# Substitutions in a nanobody against a DUF4160 protein

The starting design is a 123-residue nanobody that lays all three CDRs against a helix and a neighboring loop of a DUF4160 domain-containing protein from Pseudomonadota. Structures here are predictions, and each effect reflects a computed rating of the interface, not a measurement.

Target: MPTIVKLGNIAIRMFANDHNPPHFHIVSGKQQMSVLLSDFSPLVGSMNRKSLAIALEWAAQNKGRLNDEWQRLNP

Starting nanobody: QVQLVESGGGLVQAGGSLRLSCAASGSISIPVNMGWYRQAPGKERELVAAIDRAGSTKYADSVKGRFTISRDNAKNTVYLQMNSLKPEDTAVYYCNFRAYDTDSDRATFDRYWGKGTPVTVSS

Computed backbone of the complex, before any changes:
Amino acid sequence: MPTIVKLGNIAIRMFANDHNPPHFHIVSGKQQMSVLLSDFSPLVGSMNRKSLAIALEWAAQNKGRLNDEWQRLNP
Amino acid sequence: QVQLVESGGGLVQAGGSLRLSCAASGSISIPVNMGWYRQAPGKERELVAAIDRAGSTKYADSVKGRFTISRDNAKNTVYLQMNSLKPEDTAVYYCNFRAYDTDSDRATFDRYWGKGTPVTVSS
Repeated sequence: MPTIVKLGNIAIRMFANDHNPPHFHIVSGKQQMSVLLSDFSPLVGSMNRKSLAIALEWAAQNKGRLNDEWQRLNP
Repeated sequence: QVQLVESGGGLVQAGGSLRLSCAASGSISIPVNMGWYRQAPGKERELVAAIDRAGSTKYADSVKGRFTISRDNAKNTVYLQMNSLKPEDTAVYYCNFRAYDTDSDRATFDRYWGKGTPVTVSS
């Protein structure tokens, strides 16, 4: 299960052979939240405000990379 | 709870310009998508412009080249620069956010509307 990036104590991760629609996971300590790639709306879990803001800002600037990684891991 | 505050509307001559602003206030929020809608008397509310968190924009055909949407993520604020205004642009303009409210351990994601700011373009 690849970690796409670490942002201090925050990891953005993506699973191989996962279900649609495309999504990624934000992990910070014991908290985990999955988020739709298309519009960054929440799917499952919870996340503190600071970690969520950092993760979503990175994801916004790197949406192309996340799309490419989803296609690679979930052909 | 998230509250949206619009400003910058008013009366302007055709060919003029206005700049609308809309800021989130109240409880903590993380805006993801922001936009402007308008409603003229007797018409349905229509999308004018939208901007996502990456800065990607979408415009109604009727305003392309004349209106510019932008956002300031540090201030949770969206702007609409309206140039070359026409009488047909007369409407009440509403801002709209899709945003997380993250004041607790459990983020909620919802759609919020402003109260509207009237724009009148006279010929």

Numbering runs sequentially along each chain, without an antibody scheme. Along the target helix, nanobody I28 and T102 lie against R49, I30 against L52 and A53, and R53 and A54 against A60, with R53 also pairing with E57. On the target loop, nanobody V32 meets F40, R98 forms a salt bridge with D39, and F109 covers S41 and P42. Nanobody Y100 spans both regions, contacting target M33, P42, L52 and L56 and hydrogen bonding to the F40 backbone.

Each mutant is built on and compared with the current lead, initially this design.

## S56D

S56, in CDR2, has no stable contact with the target. With aspartate there, predicted binding is essentially unchanged, and the substitution is not kept. Nanobody D56 and D52 both form salt bridges with target K63, and R53 reaches F40, but R53 and A54 leave target A60. The gains and losses may cancel.

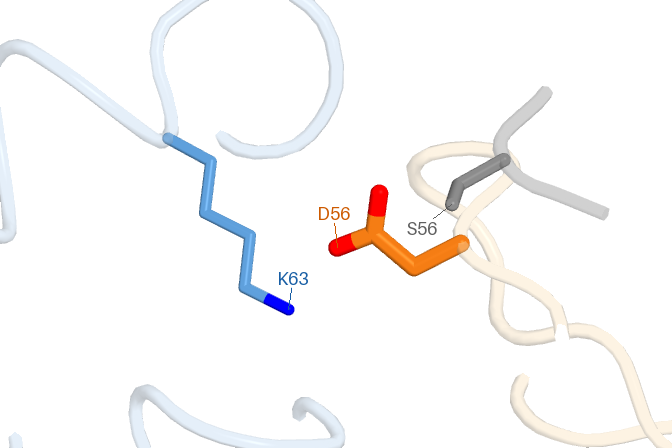
S56D beside target K63, with the old side chain gray, the new one orange and target residues blue. Only one of the repeated predictions is pictured each time, with dashes for its possible hydrogen bonds; only those that persist from model to model count as bonds in the text.

## D105G

In CDR3, D105 only grazes target Q31 and M47. Glycine makes no appreciable difference to predicted affinity, so the lead stands. G105 has no persistent contact, and the aspartate was probably contributing little.

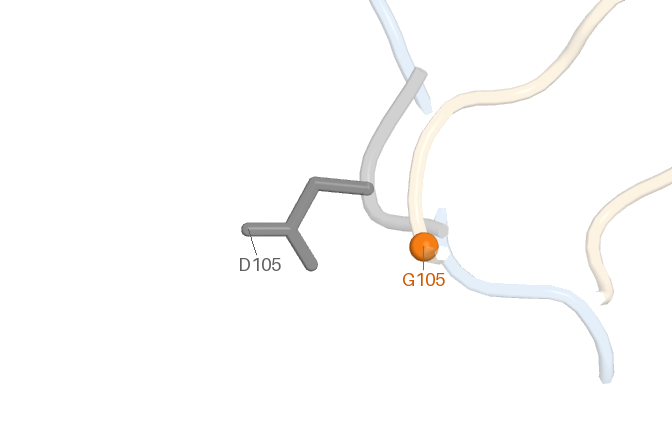
D105G, with no target residue near enough to draw.

## N33D

N33 of CDR1 sits at the edge of contact with target D39. Aspartate is computed to be unfavorable and is dropped. The mutant cannot be placed reliably, but repulsion between neighboring carboxylates is a plausible cause.

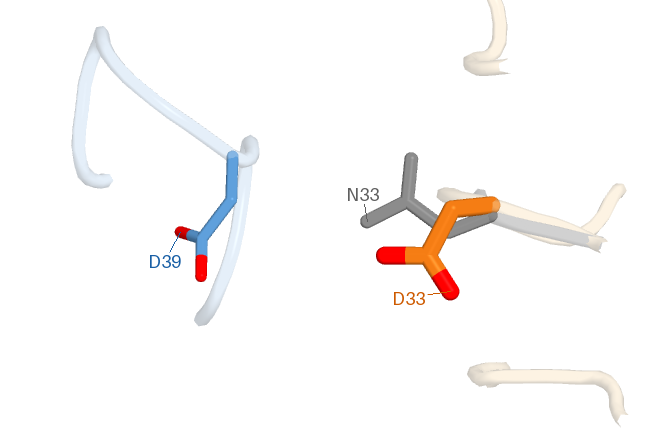
N33D near target D39, overlaid on the lead's pose.

## A107V

A107, in CDR3, brushes target L52. With valine, predicted affinity increases, and this mutant becomes the current lead. V107 lightly touches both M47 and L52 of the target. A larger nonpolar group may suit these hydrophobic neighbors, though such faint contacts are a thin explanation.

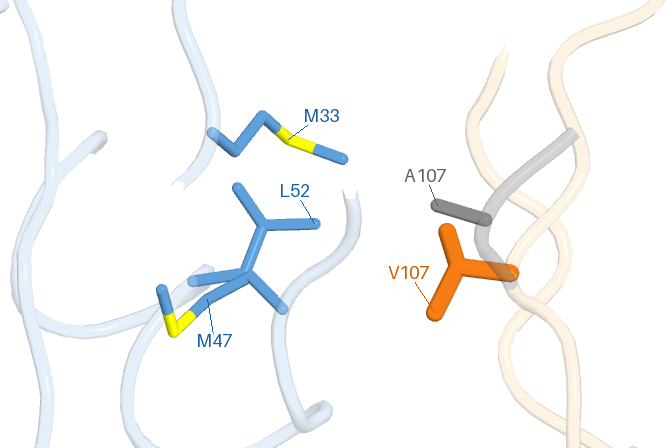
A107V with target M33, M47 and L52.

## I28R and Y100I

Nanobody I28 rests on target R49, while Y100 contacts P42, L52 and L56 and hydrogen bonds to the F40 backbone. The double mutant is inferior by the score, has no dependable pose and is set aside. Isoleucine lacks tyrosine's reach and hydroxyl, and R28 would bring a positive charge near R49. Either could be responsible.

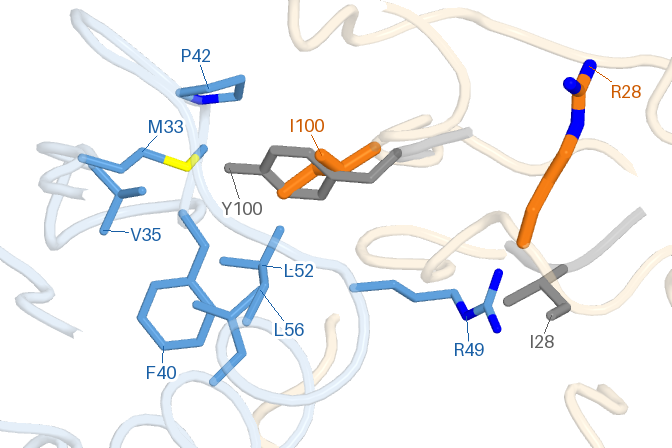
Y100I and I28R with target residues including F40, P42, R49, L52 and L56.

## A54S and T102D

Nanobody A54 skims target A60 and K63, and T102 lies against R49. Predicted binding is reduced when both are replaced, so neither substitution is retained. The mutant's placement is too uncertain to say whether the added hydroxyl, the added charge or their combination is at fault.

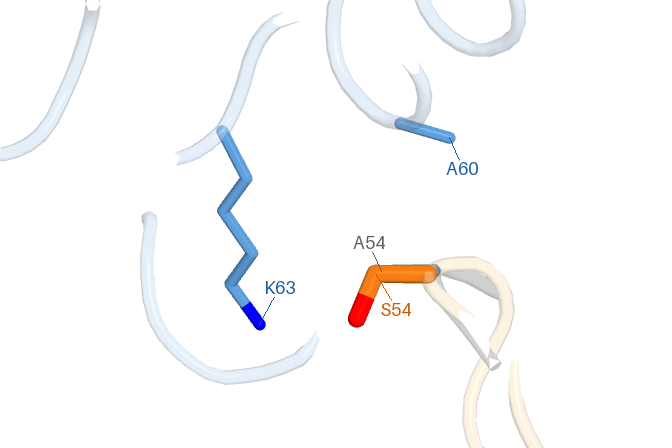
A54S beside target A60 and K63.

## R53L and S56D

In the current lead, nanobody R53 only loosely meets target F40, L56 and A60, and S56 remains out of contact. The pair is computed to be favorable, and both substitutions are carried forward. L53 settles against target L56, E57 and A60, while nanobody Y100 gains contact with F40 and V107 with S46. D56 has no steady partner here. Leucine plausibly suits this largely nonpolar surface better than arginine, and S56D alone was neutral earlier, but R53L is never tested by itself.

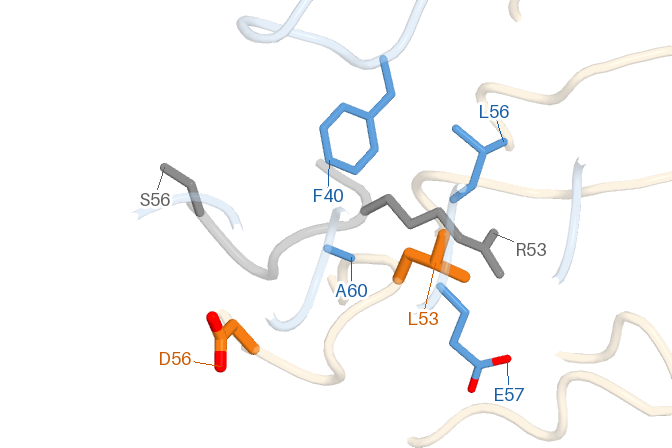
R53L and S56D with target F40, L56, E57 and A60.

## I30G

I30 of CDR1 nestles against target L52 and A53. Predicted affinity decreases sharply with glycine, and isoleucine stays. No reliable pose emerges, but removing the side chain presumably strips away hydrophobic packing on the helix.

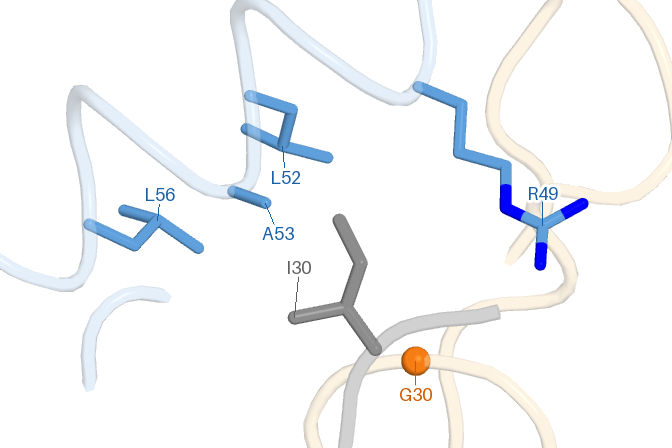
I30G with target R49, L52, A53 and L56.

## A54K

Nanobody A54 now sits against target A60. The lysine mutant is inferior by the score and is discarded. K54 still contacts A60, but nanobody Y100 loses its packing with target F40. A long, positive side chain may fit poorly so near target K63, although the contacts do not establish this.

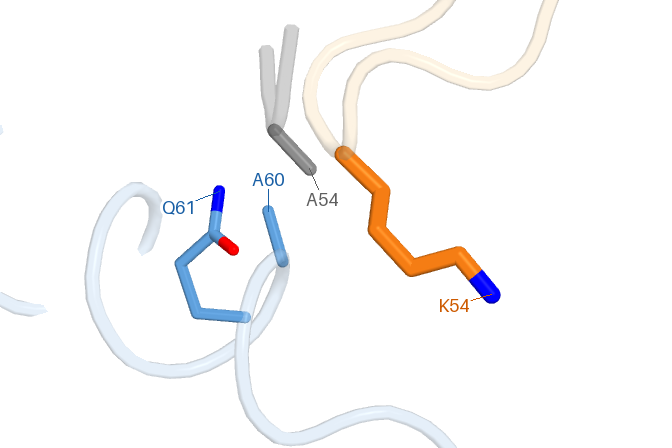
A54K beside target A60 and Q61.

## L53N and V107D

Nanobody L53 covers target L56, E57 and A60, and V107 now meets M33 and S46. Together the substitutions are computed to be strongly unfavorable, leaving the lead as it is. The pose is unresolved. Both put polar groups against partly hydrophobic surface, a likely cost that cannot be divided between them.

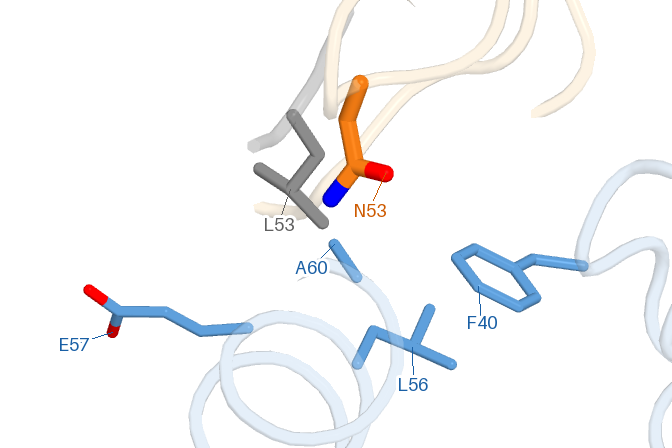
L53N with target F40, L56, E57 and A60.

## S29G

S29, in CDR1, leans on target R49. Predicted binding is improved with glycine, giving a new lead. G29 itself has no lasting contact, but nanobody D52, L53 and A54 all gain contact with target F40, while Y100 loses its packing there and V107 leaves S46. Glycine's backbone freedom may let the loops seat differently.

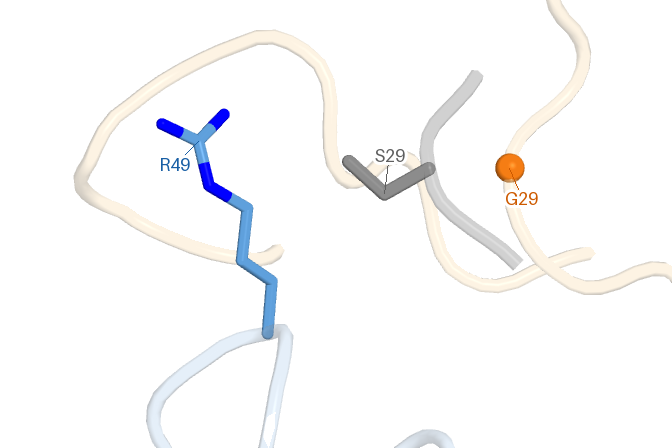
S29G near target R49.

## R98K

R98 of CDR3 forms a salt bridge with target D39. Lysine leaves predicted affinity about level and is not adopted. K98 holds no steady contact, and nanobody D103 loses a backbone hydrogen bond to target R49. The salt bridge therefore seems dispensable, at least while the positive charge remains.

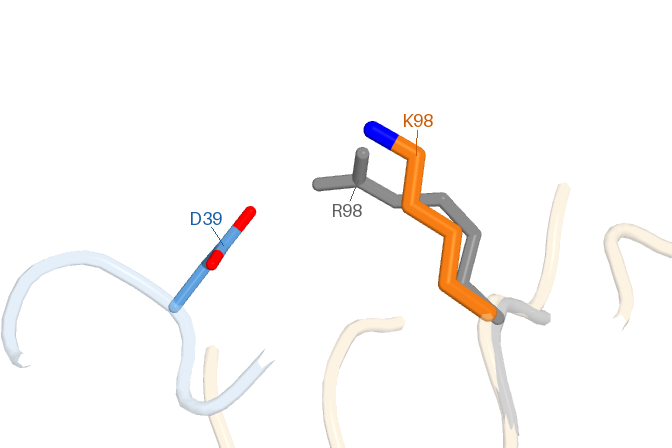
R98K near target D39.

## T102D and D110Y

Nanobody T102 lies against target R49 and shares a backbone hydrogen bond with it, whereas D110 has no stable contact. This mutant is on a par with the current lead, which stays. Nanobody D102 and D101 form salt bridges with R49 and I30 also reaches it, but D103 loses its hydrogen bond. Y110 finds no partner. One way of holding R49 appears to replace another.

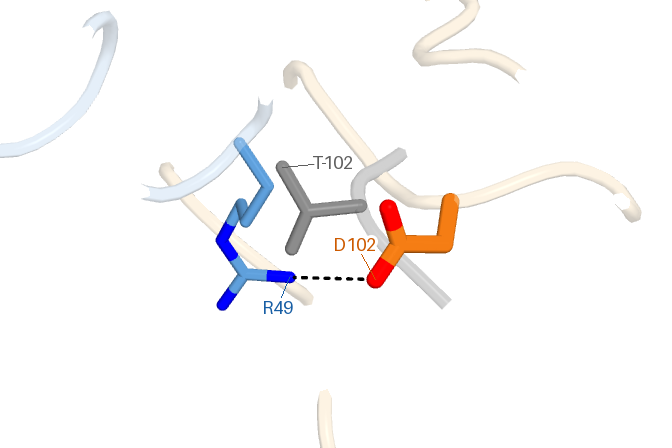
T102D beside target R49.

## I30W

Nanobody I30 now contacts target L52, A53 and L56. Tryptophan is far inferior by the score and is rejected. W30 keeps L52 and A53 but misses L56. Nanobody D52 also leaves target F40, and T102 and D103 lose their backbone hydrogen bonds to R49. The bulky ring probably disturbs the seating of all three loops.

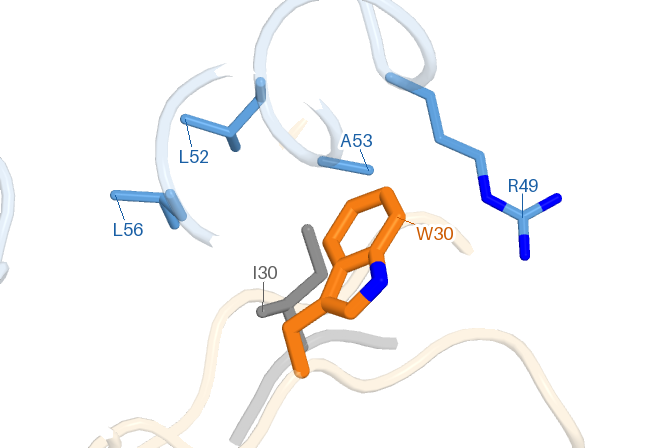
I30W with target R49, L52, A53 and L56.

## T102D and T108V

Nanobody T102 contacts target R49 through packing and a backbone hydrogen bond, while T108 is unengaged. Predicted binding is much the same for the pair, and neither is kept. D102 again forms a salt bridge with R49, and nanobody I30 gains contact as D103 loses its hydrogen bond. V108 stays clear of the target. Aspartate at 102 looks tolerated in this background, without evident benefit.

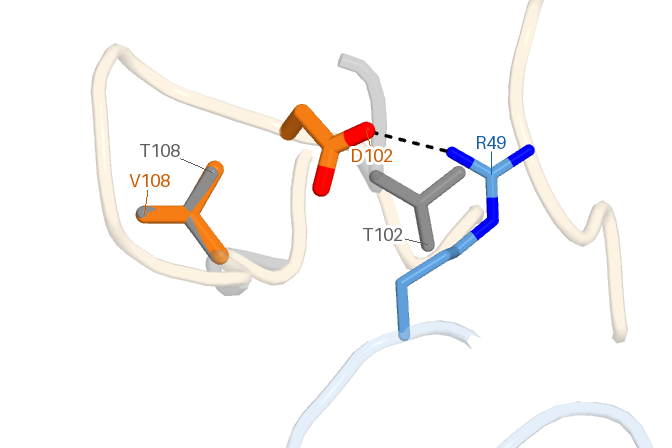
T102D and T108V with target R49.

## I30P

Proline replaces nanobody I30, which lies across target L52, A53 and L56. Predicted affinity decreases steeply, so the lead is retained. P30 has no stable contact. Nanobody D52 shifts from target F40 to D39, R98 loses its salt bridge, and Y100 leaves M33. New contacts from S104 to target R49 and F109 to L52 evidently do not compensate. Like glycine and tryptophan, proline seems unable to reproduce isoleucine's fit.

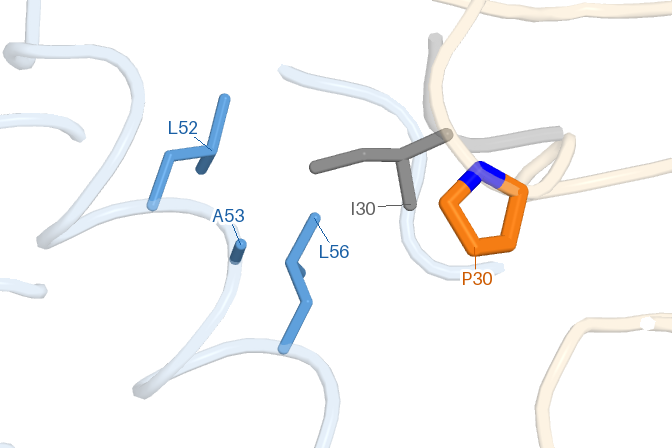
I30P with target L52, A53 and L56.

## N33G and D110Y

Nanobody N33 now hydrogen bonds to the backbone of target D39, and D110 still has no partner. The combination is computed to be unfavorable and is left behind. Neither new residue engages the target. Nanobody R98 gains hydrogen bonds to the D39 backbone and S41, but I30 loses target L56, and D103 and V107 lose R49. Since D110Y appeared in a neutral pair, losing the asparagine is the likelier cause, though it is not isolated.

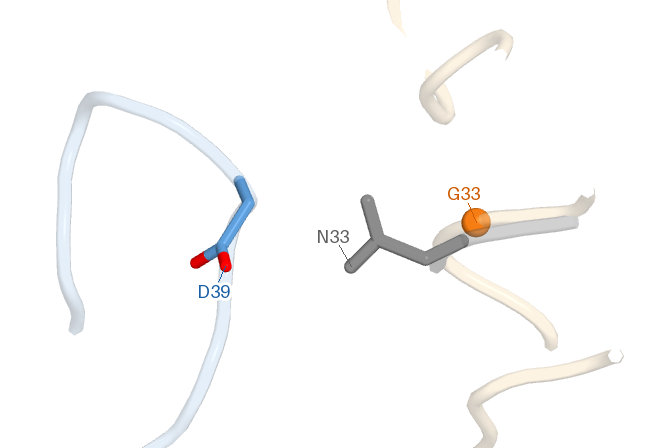
N33G near target D39.

## D103E

D103 of CDR3 shares a backbone hydrogen bond with target R49. Glutamate yields no clear change in predicted binding and is not taken forward. E103 only grazes R49, suggesting that this hydrogen bond matters little on its own.

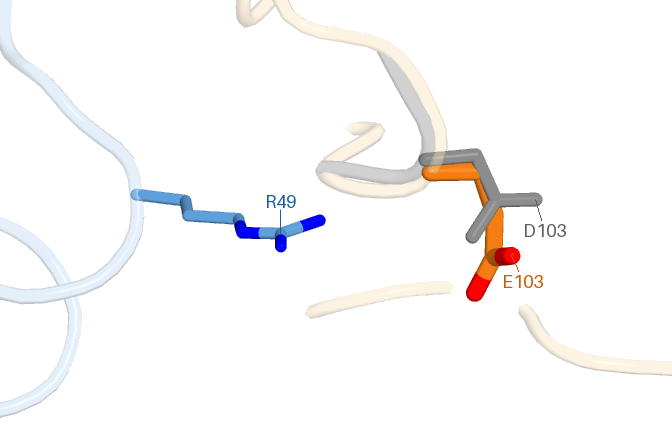
D103E beside target R49.

## L53F

Nanobody L53 fits against target F40, L56 and A60. With phenylalanine, predicted binding is greatly reduced, and leucine remains. F53 touches the same residues, but nanobody D52 and A54 lose F40, and I30 loses target L56. The larger, rigid ring probably pushes its neighbors off the surface.

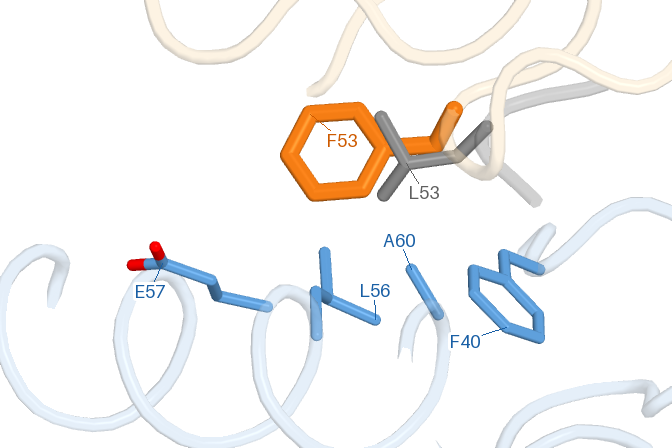
L53F with target F40, L56, E57 and A60.

## The final design and what the target favors

The best design carries S29G, R53L, S56D and A107V. It is far superior to the start by the score, with moderate confidence in its predicted interface.

Final nanobody: QVQLVESGGGLVQAGGSLRLSCAASGSIGIPVNMGWYRQAPGKERELVAAIDLAGDTKYADSVKGRFTISRDNAKNTVYLQMNSLKPEDTAVYYCNFRAYDTDSDRVTFDRYWGKGTPVTVSS

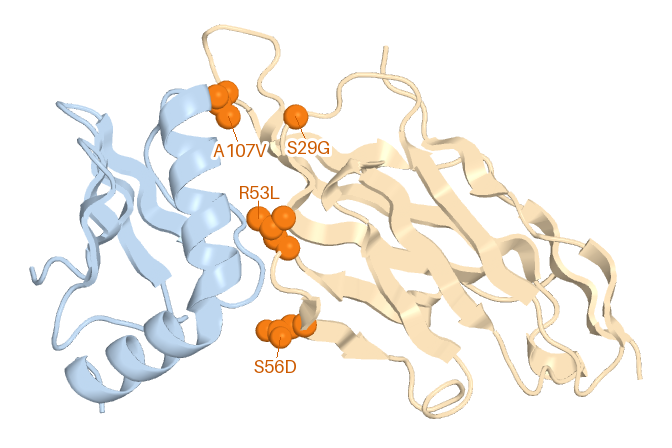
The final complex, with the target pale blue, the nanobody pale orange and side chains that differ from the start as orange spheres.

The predictions favor closely fitted, medium-sized aliphatic side chains on the target's hydrophobic surface: isoleucine at nanobody position 30 against L52, A53 and L56, and leucine at 53 against F40, L56 and A60. Valine is preferred to alanine at 107, glycine to serine at 29, and alanine to lysine at 54. Nanobody Y100 links the target's helix and loop, with V32 and F109 covering the loop, although none of these three is tested alone.

Around this core, the modelled interface uses a neutral hydrogen-bonding N33 at the target D39 backbone, and nanobody D52 and D56 opposite target K63. Adding or removing salt bridges to target K63, R49 or D39 shows little computed effect by itself, so fit appears to matter more than charge pairing. The predictions argue most strongly against large aromatics at 30 or 53, glycine or proline at 30, and polar replacements at 53 and 107 together. They also disfavor an acid at 33, next to target D39.